Researcher: The target is a DUF2922 domain-containing protein from Paenibacillaceae, with the sequence MKTLEMIFATSDGGTMRITVSNPKIPIDPAQVTAVMDLVVAKQLFATMSGRIIGKKSARVVDQTATPVSIA

The starting antibody Fv, numbered sequentially along its heavy (HC) and light (LC) chains, is VH: EVQLVESGGGLIQPGGSLRLSCAASGLDEDEDFMHWVRQAPGKGLEWVSVLLLIGFEEYADSVKGRFTISRNNSKNTLYLQMNSLRAEDTAIYYCARQDSGALDSWGQGTLVTVSS VL: DIQMTQSPSSVSASVGDRVTITCRASQGIYRSLAWYQQKPGKAPQLLIYAVSSRASGVPPRFSGSGSGTDFTLTITSLQPEDFASYYCQQNFGTLRFTFGGGTKVEIK

Backbone model:
Amino acid sequence: MKTLEMIFATSDGGTMRITVSNPKIPIDPAQVTAVMDLVVAKQLFATMSGRIIGKKSARVVDQTATPVSIA
Amino acid sequence: EVQLVESGGGLIQPGGSLRLSCAASGLDEDEDFMHWVRQAPGKGLEWVSVLLLIGFEEYADSVKGRFTISRNNSKNTLYLQMNSLRAEDTAIYYCARQDSGALDSWGQGTLVTVSS
Amino acid sequence: DIQMTQSPSSVSASVGDRVTITCRASQGIYRSLAWYQQKPGKAPQLLIYAVSSRASGVPPRFSGSGSGTDFTLTITSLQPEDFASYYCQQNFGTLRFTFGGGTKVEIK
Repeated sequence: MKTLEMIFATSDGGTMRITVSNPKIPIDPAQVTAVMDLVVAKQLFATMSGRIIGKKSARVVDQTATPVSIA
Repeated sequence: EVQLVESGGGLIQPGGSLRLSCAASGLDEDEDFMHWVRQAPGKGLEWVSVLLLIGFEEYADSVKGRFTISRNNSKNTLYLQMNSLRAEDTAIYYCARQDSGALDSWGQGTLVTVSS
Repeated sequence: DIQMTQSPSSVSASVGDRVTITCRASQGIYRSLAWYQQKPGKAPQLLIYAVSSRASGVPPRFSGSGSGTDFTLTITSLQPEDFASYYCQQNFGTLRFTFGGGTKVEIK
């Protein structure tokens, strides 16, 4: 299962993570940048103690689970 | 002034398909997160889907795999393609625009009735 | 998903009464909470966003508060036009939204 994580800087010096489940692959970096810019400009999400002030990073996290046999 | 107008609702049999439209004025739908929210008769609000652009959409689990949100940027129109319709999909369907963490503009809604 | 539990499901009150509606989130959502008003036969309208900010044109008798997982909408002097259903909503950490189950306010 793949998840896109967008990481933003917050005014209190921390970060905020916003996730998109099952993103379209391959990831288009220009579209991710545009979306993140909109989130910053429109202040669409609240944070713990500040506001989103800029982009920090983005990544795709791919998680798999391998069964372990137990007797 | 933002105005959203839904259309495409109607009566359909179970298993059928229907496409809803949301025409916008006063905003460019391709620059905003746009949502579909539904309300079954006598019931509360249920979030259905959101889109900004392809690859940046989410669906409620109740509709995932059956419904597809999309837009036509040249017509400033949002769509909801509803396939494999079920009686529980009967509802008024609203489109809405996200701003400031909330839905600040709503259409009037379009009724979808799924029955034999 | 983050679940929103709203209470009460309905309330009967008189003009001038103070009405309190609560929402509880299944996990912390910080300030990612909004309230909507829906009058009979109409689309919902945004009432409060970011916990406590009133949308344009919303009278000051409507106020929002809360922290952590517990949030409150208060109408300090109920008016006849406040007969409506009220819904809370969250969008913390994802693009997905969740609504509370709603509270119907009936004027006696």

Modeller: Every structure and binding outcome here is a computed prediction, not a measurement.

Researcher: What does HC G101Q do, in CDR-H3?

Modeller: Predicted affinity is about the same. Glycine makes a backbone hydrogen bond with the target's L44, whereas glutamine lies against L44, F45 and A46. HC S100 and LC N91 gain bonds to the backbone of that target loop, but the changes seem to balance out. The starting design remains the current lead.

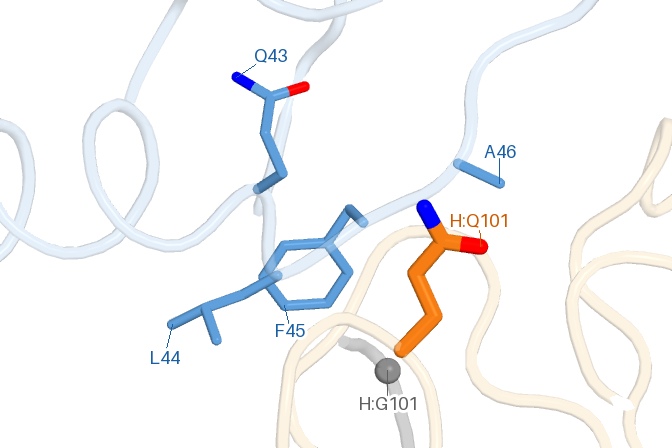
HC G101Q beside target residues Q43 to A46, with the old side chain gray, the new one orange and the target's residues blue. Throughout, dashed lines are the polar contacts of just the one model drawn; the description keeps to bonds found in a majority of the models.

Researcher: And HC D32Y/I54P/G101Q with LC L95P?

Modeller: That gives a large predicted gain, and all four mutations enter the current lead. HC Y32 gives up a salt bridge to target K42 and grazes L38, while HC P54 trades contact with K24 for a brush with Q31. HC Q101 bonds to the target's Q43 backbone, and LC P95 reaches F45 as well as V20. HC F33 and L53 add contacts with the target's helix, and HC G55 gains a backbone bond with K24. Broader nonpolar contact and stiffer loops may contribute, but no single mutation can take the credit.

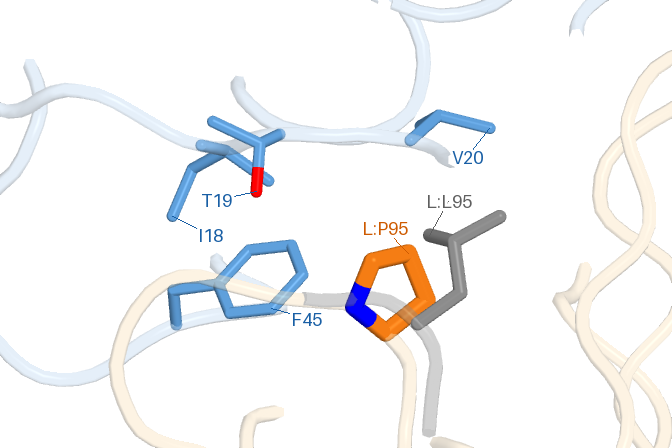
LC L95P with target I18, T19, V20 and F45.

Researcher: What about HC F56D/S100Q/Q101L with LC N91Q?

Modeller: Predicted affinity is far lower, and the mutant cannot be placed reliably on the target. In the current lead, HC F56 sits among target L4, Q31, V32 and V35, a largely nonpolar patch where aspartate's charge would probably be costly. The other three positions all bond to the backbone of the target's K42 to L44, and leucine cannot copy glutamine's side-chain bond.

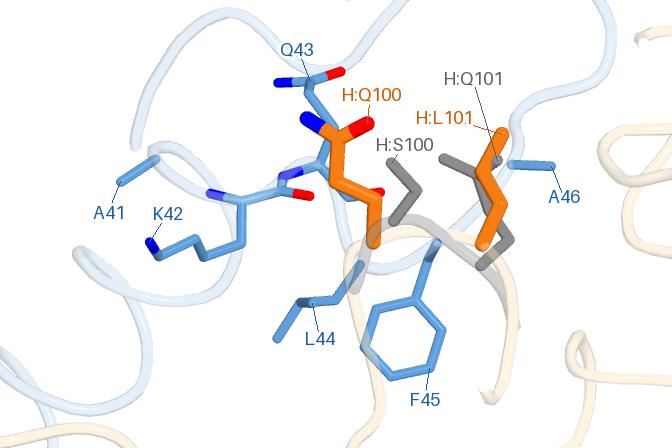
HC S100Q/Q101L, laid onto the earlier design's pose, with target A41 to A46.

Researcher: How does HC S100G with LC Y30S compare?

Modeller: The pair is expected to help, and both mutations carry forward. HC G100 keeps the backbone bond with target K42, which needs no side chain. In CDR-L1, serine only skims target M48 where tyrosine rests against it, but LC R31 takes up that contact. LC P95 loses touch with F45. These exchanges don't clearly explain the gain.

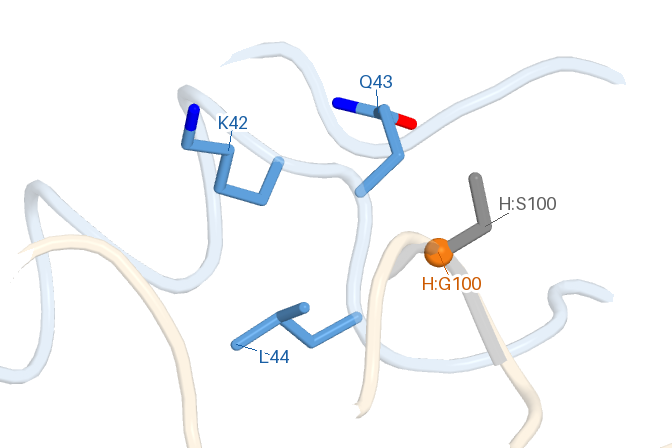
HC S100G next to target K42, Q43 and L44.

Researcher: Take HC G55R/E58Q with LC T94S/P95E.

Modeller: This is a large predicted loss, with no dependable binding arrangement. In the current lead, HC G55 and E58 bond to the backbone at target K24 and S21. LC T94 has only faint contacts, while LC P95 lies against the target's I18 and V20. Arginine near a lysine, or glutamate against a nonpolar strand surface, could each be unfavorable.

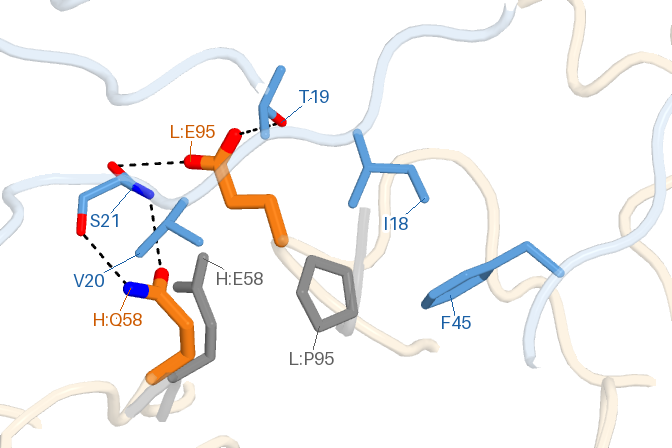
HC E58Q and LC P95E with target I18 to S21 and F45.

Researcher: What happens with HC F33Y and LC S32Q?

Modeller: Predicted affinity drops sharply. HC F33, in CDR-H1, nestles among target V35, L38, V39, L44 and F45, whereas tyrosine reaches only L38 and K42. Its hydroxyl may be unwelcome in that hydrophobic cluster. LC Q32 adds contact with target F45 and a bond to the A46 backbone, but HC Y32 and G100 lose hold of K42. Either mutation could be responsible.

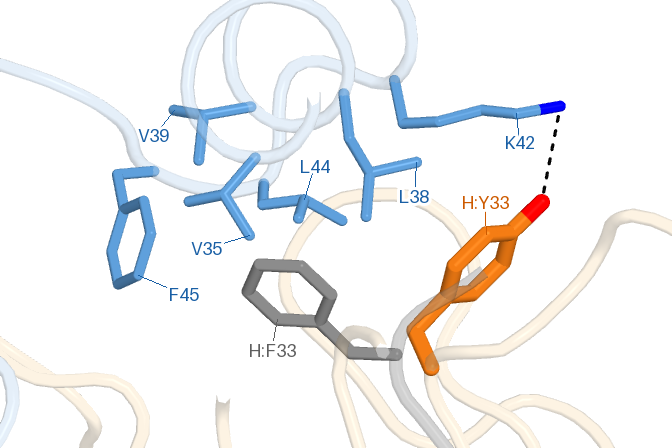
HC F33Y with target V35, L38, V39, K42, L44 and F45.

Researcher: And LC S32D alone?

Modeller: It is expected to hurt badly. Serine just grazes target A46, while aspartate presses against F45 and A46 and bonds to the A46 backbone. LC S30 also gains a bond to the target's M48 backbone. Added contacts need not be favorable: stripping water from a carboxylate beside nonpolar residues may cost more than those bonds return.

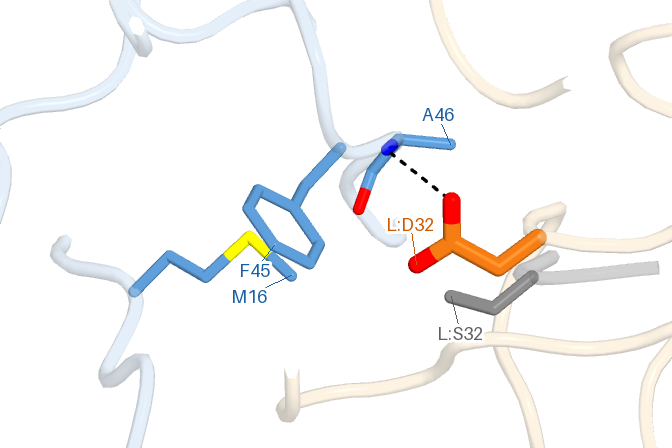
LC S32D with target M16, F45 and A46.

Researcher: What does HC F56L do, in CDR-H2?

Modeller: Predicted affinity is higher, so it joins the current lead. Leucine keeps target L4 and V35, gives up Q31 and V32, and reaches P23. HC L53 now meets target Q31 and the HC P54 backbone bonds to it, although HC G100 loses its bond with K42. A smaller side chain that is still hydrophobic may let the loop settle better against the helix.

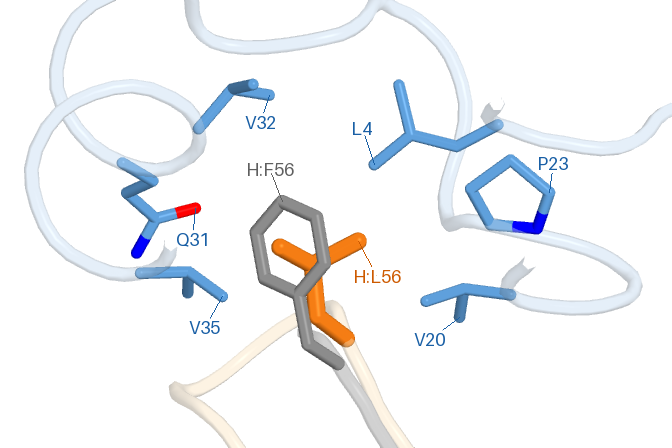
HC F56L among target L4, V20, P23, Q31, V32 and V35.

Researcher: How about HC E31N with LC S32D?

Modeller: The result is a predicted loss. HC E31 lightly touches target L38 and K42, and asparagine retains only the L38 contact. LC D32 again bonds to the target's A46 backbone. Since that mutation is unfavorable alone, it is the likelier cause.

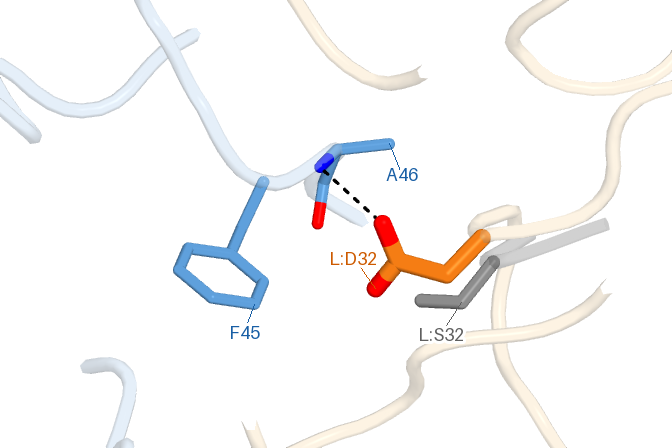
LC S32D beside target F45 and A46.

Researcher: And HC G55S with LC S32D?

Modeller: Here the predicted loss is large. HC S55 keeps the backbone bond with target K24 and leans against that residue, while LC D32 bonds to A46 as before. HC P54 loses its bond to target Q31, and HC F33 its contact with F45. With the aspartate present, serine's share of the loss is unclear.

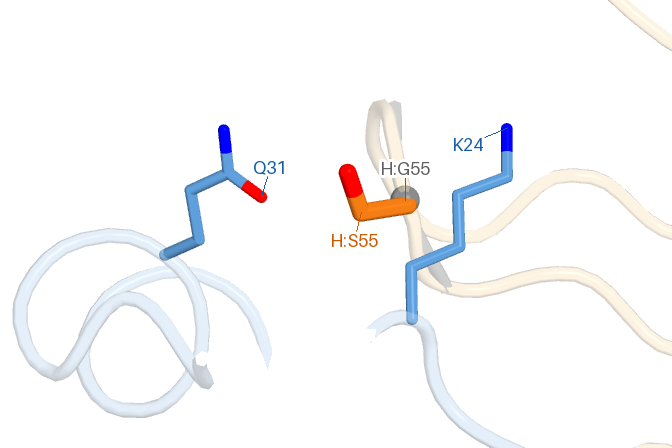
HC G55S near target K24 and Q31.

Researcher: What comes of HC Y32W/L52G/L53I/D99Y?

Modeller: Predicted affinity is much lower, and no trustworthy complex emerges. In the current lead, HC L52 and L53 together cover Q31, A34 and V35 on the target's helix. Glycine would remove part of that nonpolar cover, and isoleucine would reshape the rest. HC Y32 and D99 both lie near target K42, where larger rings might crowd the interface, but these effects can't be separated.

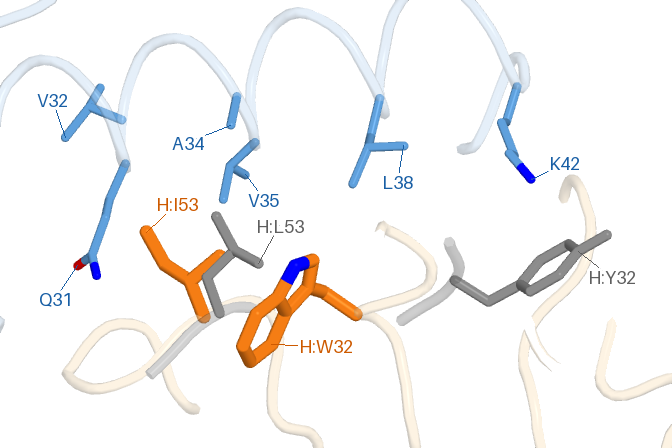
HC Y32W/L53I with target Q31, V32, A34, V35, L38 and K42.

Researcher: Consider HC E31G with LC R31V/A50Y/P95Q.

Modeller: Together they are expected to hurt considerably. LC V31 loses arginine's contact with target M48, and LC Q95 meets F45 instead of V20. HC G31 and LC Y50 make only glancing contacts. HC L53 also loses target A34, and HC Q101 its bond to Q43. A new contact between HC D30 and target K42 apparently cannot offset such widespread loosening.

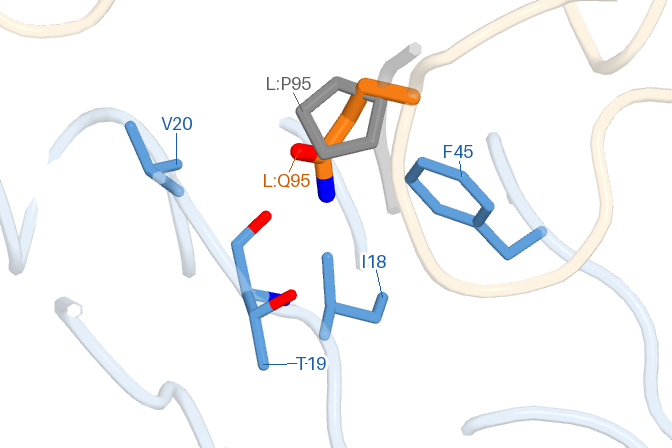
LC P95Q with target I18, T19, V20 and F45.

Researcher: What about HC E31N/G55S?

Modeller: Predicted affinity is lower. HC N31 only brushes target L38, though HC E29 forms a salt bridge with K42. HC S55 touches target K24 without glycine's backbone bond, and the bond from HC P54 to Q31 disappears again. Serine may disturb the shape of this turn, though it is not isolated here.

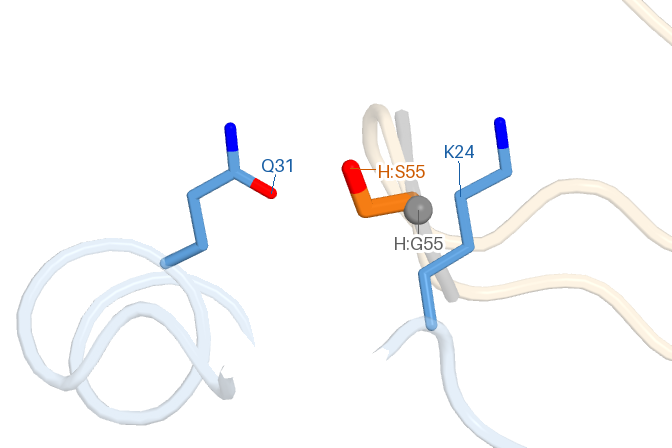
HC G55S with target K24 and Q31.

Researcher: And HC G55S with LC R31N?

Modeller: This pairing also brings a predicted loss. LC N31 replaces arginine's contact with target M48 with bonds to the T47 and M48 backbone. HC S55 only skims target K24 and Q31. Every mutant carrying G55S loses the bond between HC P54 and target Q31, which suggests the turn prefers glycine, although another mutation is always present.

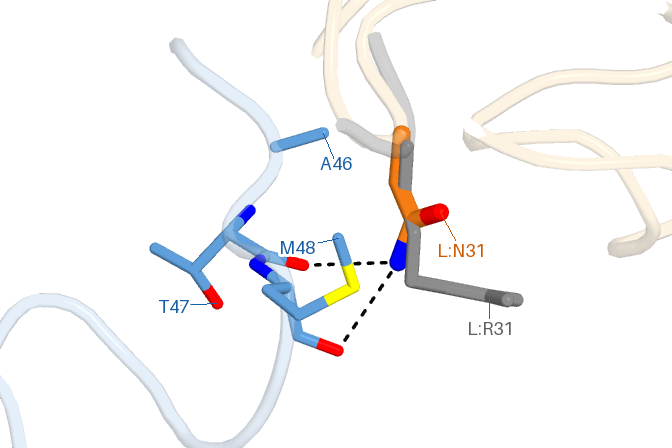
LC R31N beside target A46, T47 and M48.

Researcher: What does HC E31D do by itself?

Modeller: Predicted affinity is essentially unchanged, so the current lead stays. Aspartate sits closer against target L38 than glutamate does. HC D30 gains a salt bridge with target K42 and HC L56 reaches V32, while HC F33 loses V39. Either acidic residue seems acceptable at this edge of the interface.

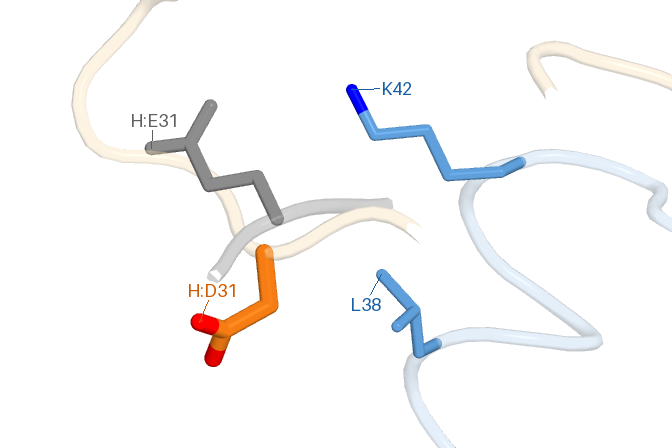
HC E31D with target L38 and K42.

Researcher: How does HC E31Y/E58G fare?

Modeller: It shows a large predicted loss. HC Y31 rests against target L38, but HC G58 has no lasting contact. Glutamate there lies along target V20 and S21 and bonds to both the backbone and side chain of S21. Removing that anchor is the likelier cause, though LC R31 also loses target M48.

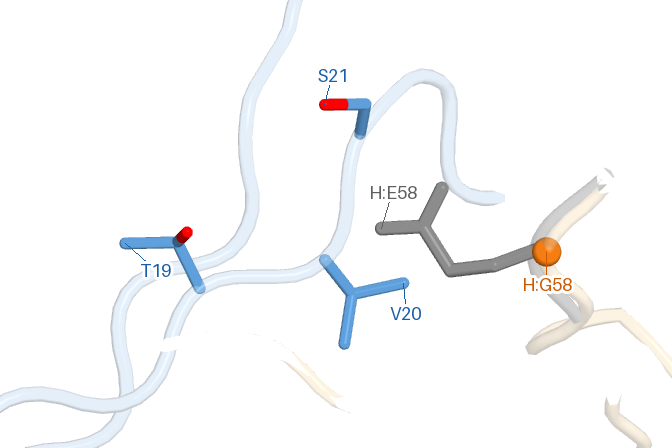
HC E58G with target T19, V20 and S21.

Researcher: And HC L52Q/L53Y?

Modeller: Predicted affinity falls steeply, and the mutant's placement is too uncertain to read contacts from. Both leucines in the current lead touch target V35. Glutamine would bring polarity to that nonpolar surface, and tyrosine may be too bulky beside the helix.

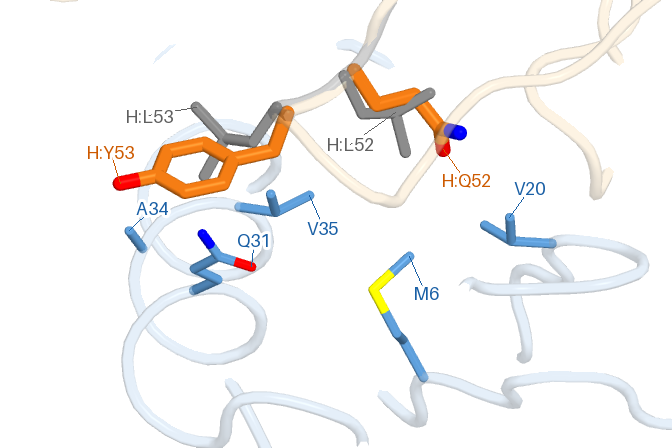
HC L52Q/L53Y with target M6, V20, Q31, A34 and V35.

Researcher: Which design comes out best overall?

Modeller: The one carrying HC D32Y/I54P/F56L/S100G/G101Q and LC Y30S/L95P. Its predicted affinity is far higher than the starting design's, and its interface is modelled with confidence. Its sequence is VH: EVQLVESGGGLIQPGGSLRLSCAASGLDEDEYFMHWVRQAPGKGLEWVSVLLLPGLEEYADSVKGRFTISRNNSKNTLYLQMNSLRAEDTAIYYCARQDGQALDSWGQGTLVTVSS VL: DIQMTQSPSSVSASVGDRVTITCRASQGISRSLAWYQQKPGKAPQLLIYAVSSRASGVPPRFSGSGSGTDFTLTITSLQPEDFASYYCQQNFGTPRFTFGGGTKVEIK

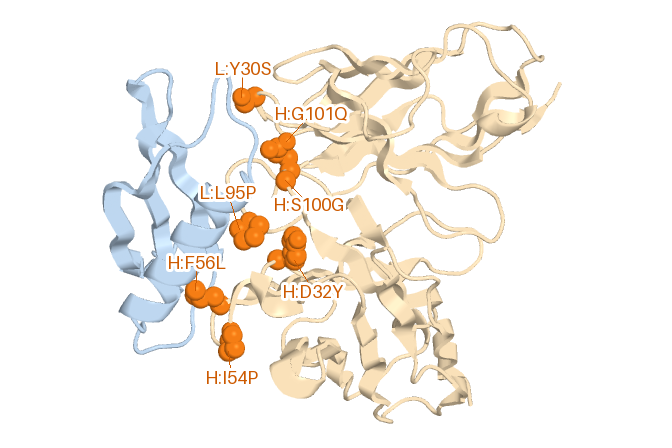
The whole final complex, with the target pale blue, the binder pale orange and side chains that differ from the start as orange spheres.

Researcher: What does this target want from a binder?

Modeller: The predictions favor nonpolar side chains over the target's helix and its neighbors. HC F33 spans V35, L38, V39, L44 and F45, HC L52 and L53 cover the helix around V35, and HC 56 meets L4, P23 and V35, with leucine preferred to phenylalanine. LC P95 covers target V20, while HC Y32 and LC R31 rest against K42 and M48.

Around that core, they favor hydrogen bonds, mostly to exposed target backbone: HC E58 to S21, HC G55 to K24, HC Q98 to L44, HC Q101 to Q43 and LC G93 to T19. The HC P54 backbone also bonds to the target's Q31.

The clearest thing to avoid is aspartate at LC 32, where a small, neutral serine is predicted to do better. Evidence from combined mutations also argues against polar groups in the hydrophobic core, replacing HC G55, and removing the side chains of HC L52 or E58. Extra hydrogen bonds or a salt bridge to target K42 do not by themselves raise predicted affinity.